The target is a protein from Desulfotalea psychrophila annotated as related to TraJ, possibly a single domain of it.

Target sequence: MVGKKVVRNRTLKAHVTLQEYELIVKKVDYTGLTQSEFIRRALLGKRIDSMEGRQSFLDLLKVNGDLGRLGGLFKFSLSGNSPTNFDPIELRRILKEIESTQKKLIPIINKMKDSLR

Starting minibinder: PSELEQIVRGMQKVALKVAEGKASKSDIAIMEDLMRRARKHVGHPDVRNTLLKIGKSYIRQLRRL

Modelled complex:
Amino acid sequence: MVGKKVVRNRTLKAHVTLQEYELIVKKVDYTGLTQSEFIRRALLGKRIDSMEGRQSFLDLLKVNGDLGRLGGLFKFSLSGNSPTNFDPIELRRILKEIESTQKKLIPIINKMKDSLR
Amino acid sequence: PSELEQIVRGMQKVALKVAEGKASKSDIAIMEDLMRRARKHVGHPDVRNTLLKIGKSYIRQLRRL
């Protein structure tokens, strides 16, 4: 609706322990929201999108892609179609480790993707 | 294990720590050392550049901790 104006002229207060305060401030900082916006979303059951969470998801996608590229380079070298100085036994060992790492990363990436929806 | 294997293994360990929420800013120094070693010891340009891209991405993530 065009021209909607939101007026917020009421305040709620709660006393917290030092430990509660530090935890809340840390959570607010993690979201990148103002303290007021974080409190409103948490109490009204609204979705809290984390800029750090979205960026972390994108970063993990990129790293998993770069590991895949590295694995592809090693697979191509092992096929004998490219000149290389790498020991094939070593490359096969590294490649297995890359594949194991990707298997561990994929479920973590999928959990991050689901939590951003 | 070769220098290449040590570098790849080290970067993968840091990657898993980041993904599992176990990483700390001290891992920046580890990743910087791995990148330095890749520049010095990994001659294949595509492999070296991919390792450096991985390292830069993780340092960026670690600085946000």
């Amino acid at each position: 609706m065009v021209g909607k104006k939101v007026v917020r002229n009421r305040t709620l207060k709660a006393h917290v322990t030092l430990q509660e305060y530090e935890l809340i401030v840390k959570k607010v900082d993690y979201t990148g929201l103002t303290q007021s916006e974080f409190i409103r979303r948490a109490l009204l059951g609204k979705r809290i999108d984390s800029m750090e969470g979205r960026q972390s998801f994108l970063d993990l996608l990129k790293v998993n892609g770069d590991l895949g590229r590295l694995g592809g380079l090693f697979k191509f070298s092992l096929s004998g179609n490219s000149p290389t100085n790498f020991d094939p036994i070593e490359l096969r060992r590294i490649l297995k480790e890359i594949e194991s790492t990707q298997k561990k990363l994929i479920p973590i990436i999928n959990k991050m993707k689901d939590s951003l929806r | 294990p070769s220098e290449l294997e040590q570098i790849v293994r080290g970067m993968q360990k840091v990657a898993l720590k980041v993904a599992e929420g176990k990483a700390s800013k001290s891992d920046i120094a580890i990743m910087e050392d791995l990148m330095r070693r890749a520049r010095k010891h990994v001659g294949h340009p595509d492999v070296r550049n991919t390792l450096l891209k991985i390292g830069k991405s993780y340092i960026r993530q670690l600085r946000r901790l």

All structures and binding outcomes here are computed predictions, not measurements.

What happens when the binder takes T50Q and Q61L? Both sit in helix 3, where T50 rests on target D66 and L70 and hydrogen-bonds to R69, while Q61 lies against target D59.

The predicted effect is negative, so the starting design remains the current lead. Q50 hydrogen-bonds to the backbone of target D66 and touches R69, L70 and L73, while L61 stays on target D59. In helix 1, binder L16 and A19 lose target L105 and L60 respectively, suggesting a shift in how the binder sits.

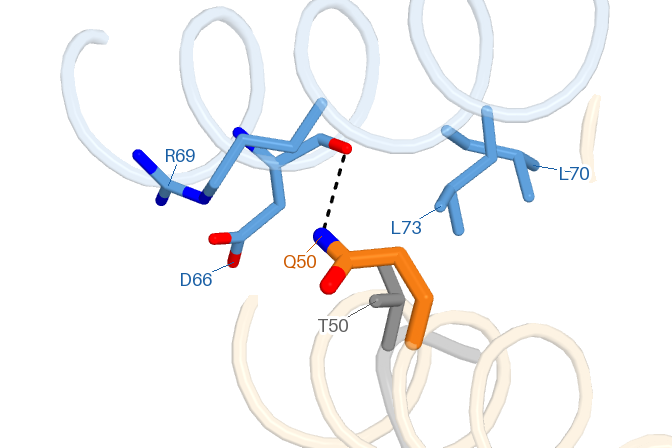
T50Q beside target D66, R69, L70 and L73, with the old side chain gray, the new one orange and target residues blue. Dashes in these pictures mark polar contacts in a single prediction; the text counts only contacts that most of the models share.

How do E5K, A19G and L51V fare? In helix 1, E5 touches target I94 and forms a salt bridge with R93, close to the acidic E90 and E97, while A19 meets target L60 and I108. In helix 3, L51 grazes target L70.

The variant comes out far behind in the prediction, with no reliable placement on the target. Glycine may weaken the helix and remove a nonpolar contact, but this round cannot separate the substitutions.

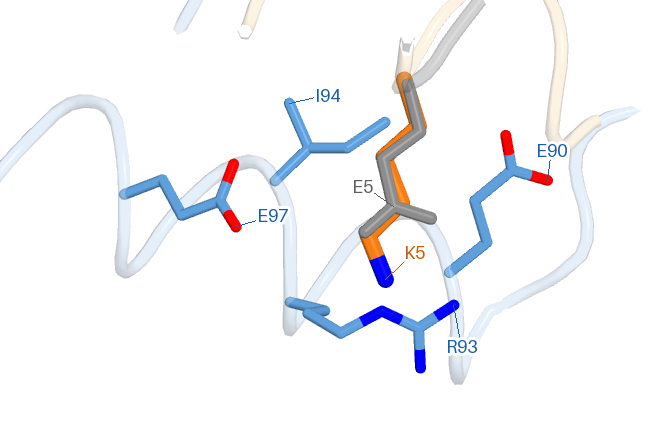
E5K laid onto the earlier design's pose, near target E90, R93, I94 and E97.

What about K53Y and R64A in helix 3? K53 only brushes target K62 and D66, whereas R64 touches target Q55 and pairs with D59.

The combination is expected to hurt greatly, and no dependable complex emerges. Each substitution removes a positive charge near a target aspartate, which may contribute.

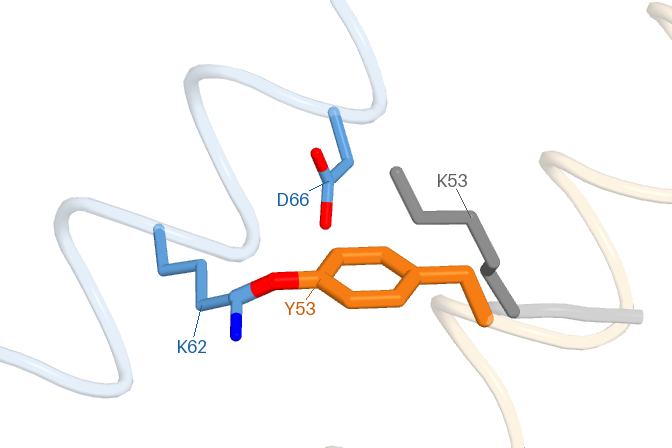
K53Y beside target K62 and D66.

Where do S2R and R64Y leave the binder? S2, in the opening loop, hydrogen-bonds to target E90, and R64 again starts against target Q55 and D59.

They leave it far behind in the prediction, its position uncertain. Arginine may fit poorly in serine's place, and tyrosine cannot form a salt bridge, so either could be responsible.

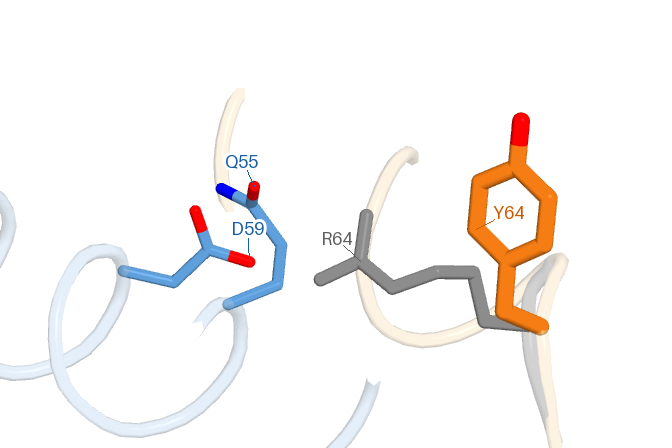
R64Y laid onto the earlier design's pose, near target Q55 and D59.

What do G43P, K53R and S57T do together? G43 is a loop residue with no lasting target contact. In helix 3, K53 skims target K62 and D66, and S57 hardly reaches target D59 and V63.

The predicted effect is positive, and all three enter the current lead. R53 forms a salt bridge with target D66, despite the nearby positive R69, and T57 settles against target D59 and V63. Arginine's reach and threonine's extra methyl plausibly firm up loose contacts. P43 stays clear of the target, though it may stiffen the loop.

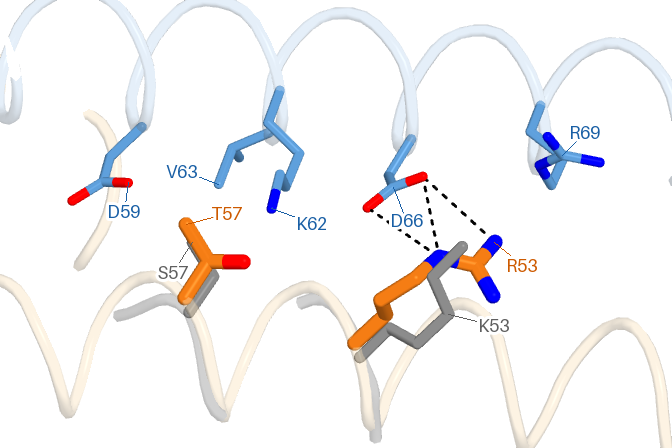
S57T and K53R with target D59, K62, V63, D66 and R69.

How does this lead respond to Y58F and Q61R in helix 3? Y58 lies against target L60 and V63, and Q61 now touches target S56.

The pair is expected to help and is carried forward. F58 keeps the same nonpolar partners, while R61 touches target S56 and D59 and forms a salt bridge with E52. Binder R64 loses target Q55. The added charge seems suited to this acidic patch, although removing the tyrosine hydroxyl could also matter.

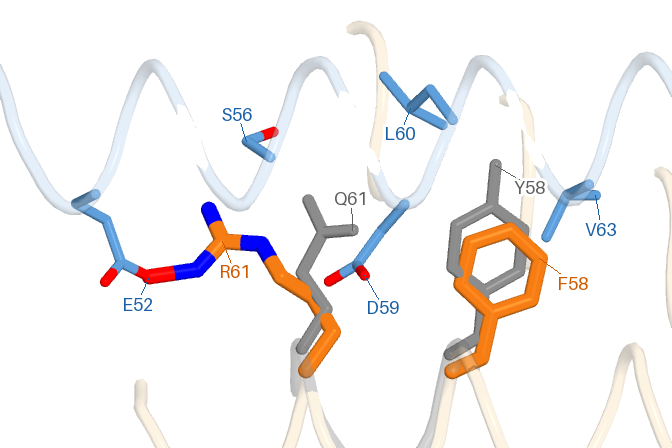
Q61R and Y58F with target E52, S56, D59, L60 and V63.

What follows from Q12L, R53K and R63E? In helix 1, Q12 sits among target L67, I98 and T101, hydrogen-bonding to T101 and the I98 backbone. R53 touches target K62 and pairs with D66, while R63 in helix 3 has no regular partner.

The variant comes out about level in the prediction and is not kept. L12 retains the glutamine's neighbours and adds target E97, but cannot make its hydrogen bonds, and K53 loses the salt bridge. Nonpolar packing may offset those losses.

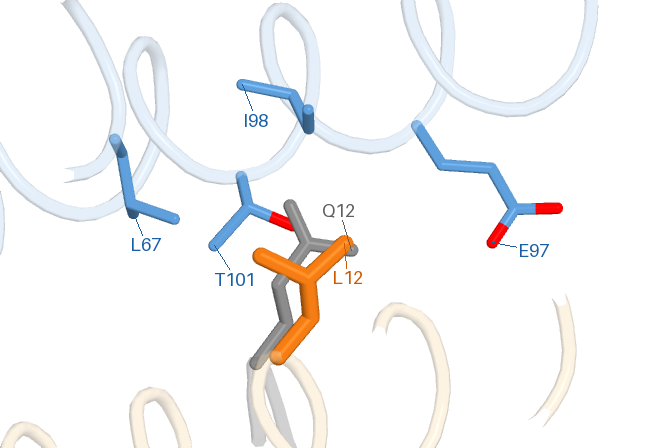
Q12L among target L67, E97, I98 and T101.

What is the effect of E5A with N49D? E5 still meets target R93 and I94, near E90 and E97, while N49 in helix 3 has no consistent contact.

The predicted effect is roughly neutral, so the current lead stands. A5 touches target E90 and I94, the backbone of binder S2 gains a hydrogen bond to target E90, and D49 remains free. Relief from charge repulsion may balance the lost salt bridge.

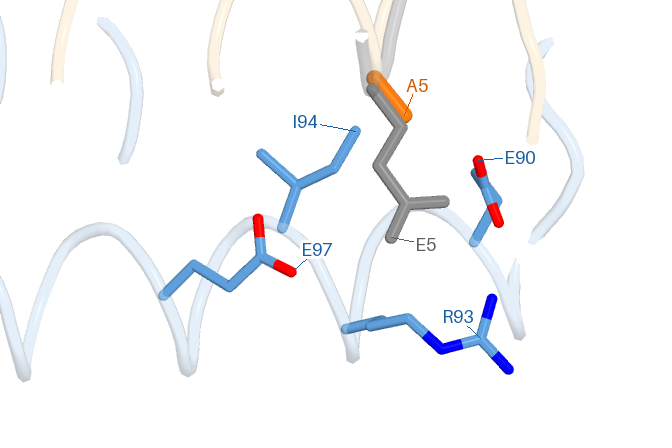
E5A beside target E90, R93, I94 and E97.

How do Q12E and A19N perform in helix 1? Q12 nestles against target L67, I98 and T101, and A19 against target L60 and I108.

They are expected to hurt badly, and the binder finds no convincing orientation. Likely causes are a negative charge in largely nonpolar surroundings near target E97, or a larger, polar group in alanine's place.

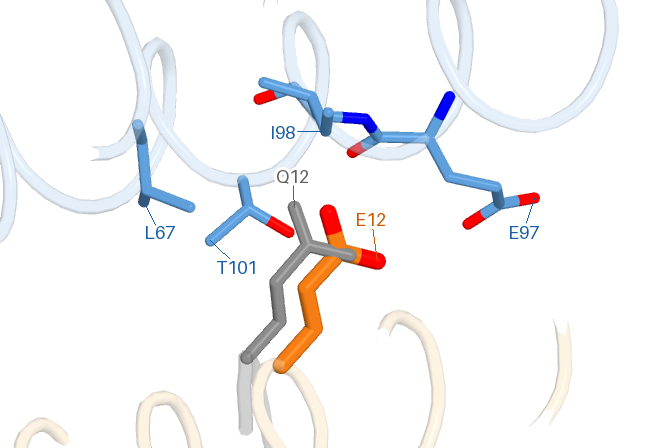
Q12E with target L67, E97, I98 and T101.

What if the substitutions are L16T and H44W? L16 in helix 1 contacts target T101, K104 and L105, and the loop residue H44 leans on target F86.

The predicted effect is strongly negative, with the complex too uncertain to read contacts from. Threonine is shorter than leucine and less suited to a helix, while tryptophan may crowd the loop.

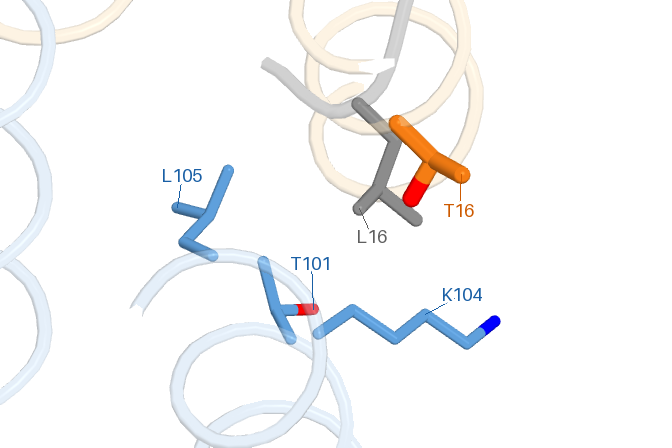
L16T beside target T101, K104 and L105.

Where does a round of P1M, R9K and Q12L land? P1, at the binder's tip, has no stable contact. R9 in helix 1 forms a salt bridge with target E97, and Q12 hydrogen-bonds to target I98 and T101.

It lands about even with the current lead in the prediction and is set aside. M1 stays free, K9 touches target E97 without the salt bridge, and L12 again meets target L67, E97, I98 and T101. Leucine thus appears tolerated at position 12, though it is never tested alone.

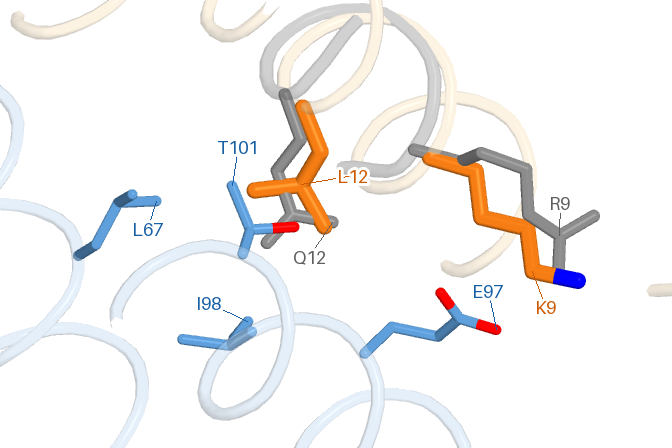
Q12L and R9K with target L67, E97, I98 and T101.

What comes of L4M and E20I, at opposite ends of helix 1? L4 tucks against target F74, F86 and I94, while E20 just reaches target I108.

The pair falls far behind in the prediction, leaving no trustworthy binding arrangement. Flexible methionine may fit the aromatic cluster less well, but losing the glutamate could also be costly.

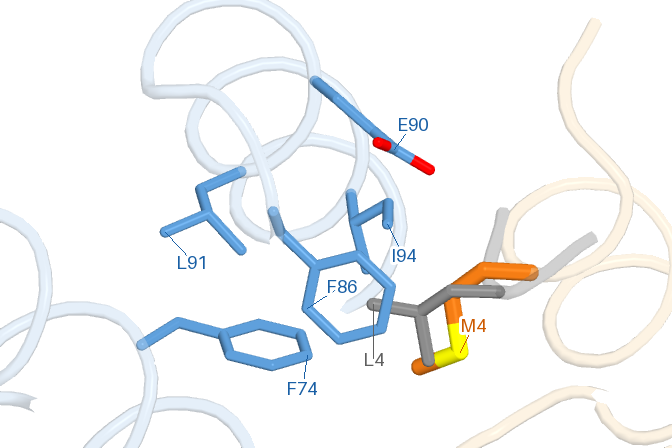
L4M among target F74, F86, E90, L91 and I94.

How about Q12Y with H44L? Q12 occupies its site by target L67, I98 and T101, and H44 touches target F86.

This is expected to hurt severely, and the binder's placement is unresolved. Tyrosine may be too bulky where glutamine and leucine fit. Alternatively, histidine may matter at position 44, since both rounds replacing it fare poorly.

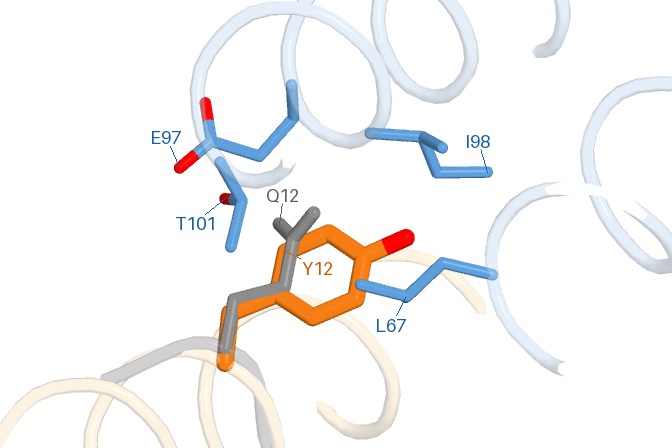
Q12Y beside target L67, E97, I98 and T101.

What do V8Q, R9Q and D46E bring? In helix 1, V8 contacts target I94 and I98, and R9 pairs with target E97. D46 in helix 3 rests on target L73.

The predicted effect is strongly negative. Q8 keeps target I94 but loses I98, Q9 trades the salt bridge for a hydrogen bond, and E46 stays on target L73. Binder Q12 also loses its hydrogen bond to the target I98 backbone. A polar group on the isoleucine patch is a plausible cause, especially as the R9K variant loses the same salt bridge without falling behind.

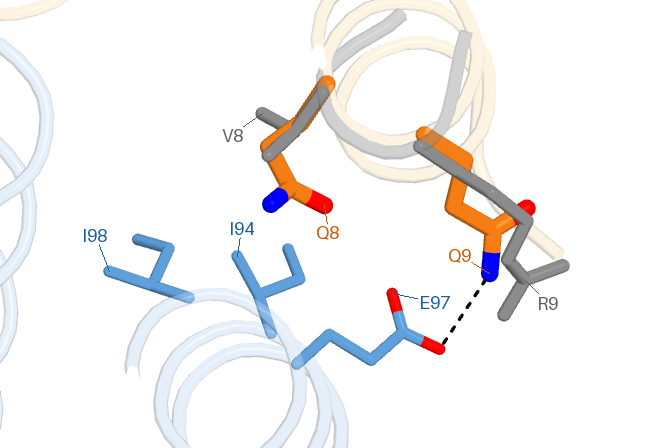
V8Q and R9Q with target I94, E97 and I98.

What happens when E5A is paired with F58L? E5 contacts target R93 and I94 near the acidic E90 and E97, while F58 lies on target L60 and V63.

The variant comes out ahead in the prediction and becomes the current lead. A5 again touches target E90 and I94, and binder S2 gains its backbone hydrogen bond to target E90. L58 keeps only target V63, and binder I54 shifts from target V63 to L67. Since E5A with N49D is neutral, leucine may be letting helix 3 settle better, but neither substitution is isolated.

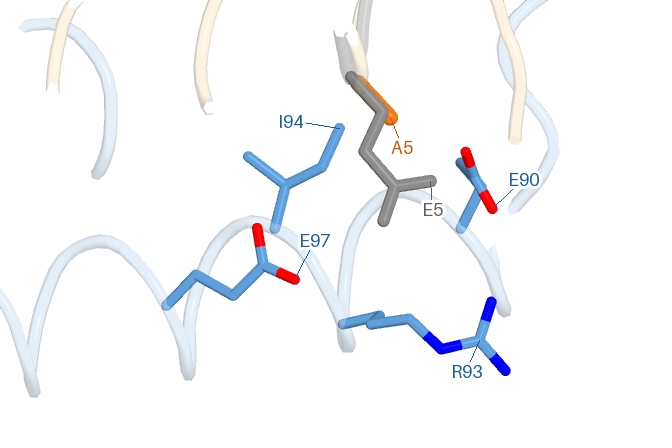
E5A with target E90, R93, I94 and E97.

How do A5L and V8M compare with this lead? A5 touches target E90 and I94, and V8 now meets target L70, I94 and I98.

The prediction is essentially unchanged, and neither is kept. M8 has the same partners as valine, while L5 retains only target E90. Extra bulk here seems to add little.

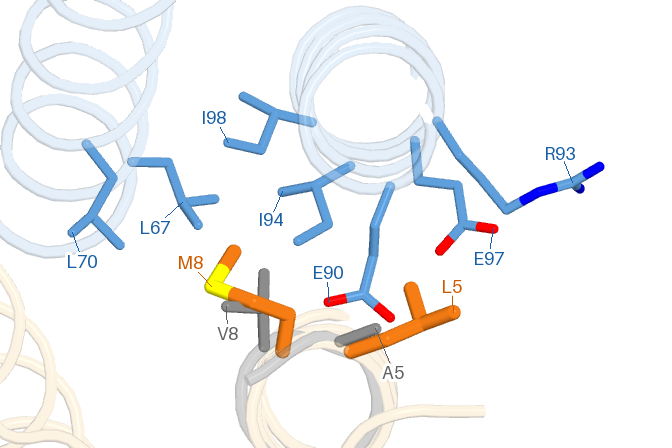
V8M and A5L with target L70, E90, I94 and I98 and their neighbours.

The best design overall carries E5A, G43P, K53R, S57T, Y58L and Q61R, and comes out far ahead of the start in the prediction, with a confidently modelled interface.

Final sequence: PSELAQIVRGMQKVALKVAEGKASKSDIAIMEDLMRRARKHVPHPDVRNTLLRIGKTLIRRLRRL

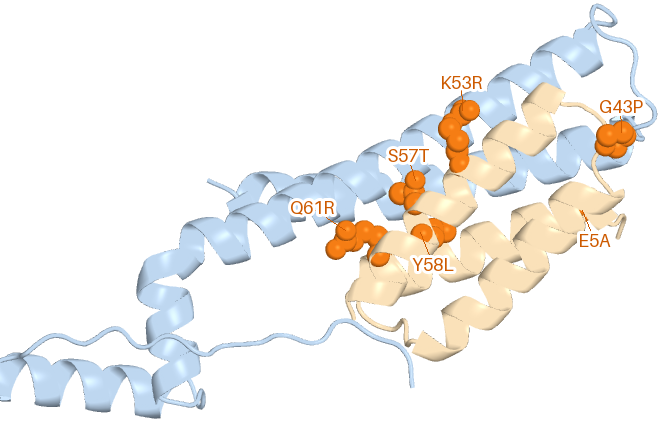
The whole final complex, with the target pale blue, the binder pale orange and side chains that differ from the start as orange spheres.

The predictions favor a nonpolar core across binder helices 1 and 3. In helix 1, that means leucine at 4 against target F74, F86 and I94, a nonpolar residue at 8, and uncharged glutamine or leucine at 12. Binder L16 and A19 extend this face toward target L105 and I108. In helix 3, binder V47, T50, L51, I54, T57 and L58 cover the target from V63 to F74.

Around that core, they favor matching polar groups: binder S2 and a small A5 by target E90, R9 facing target E97, R53 facing target D66, and R60, R61 and R64 along the target's acidic E52 and D59.

Changes to avoid, each seen only in combination, include a polar residue at binder position 8, an acid or large ring at 12, glycine or asparagine at 19, and the tested replacements of L4, L16, H44, T50 and R64.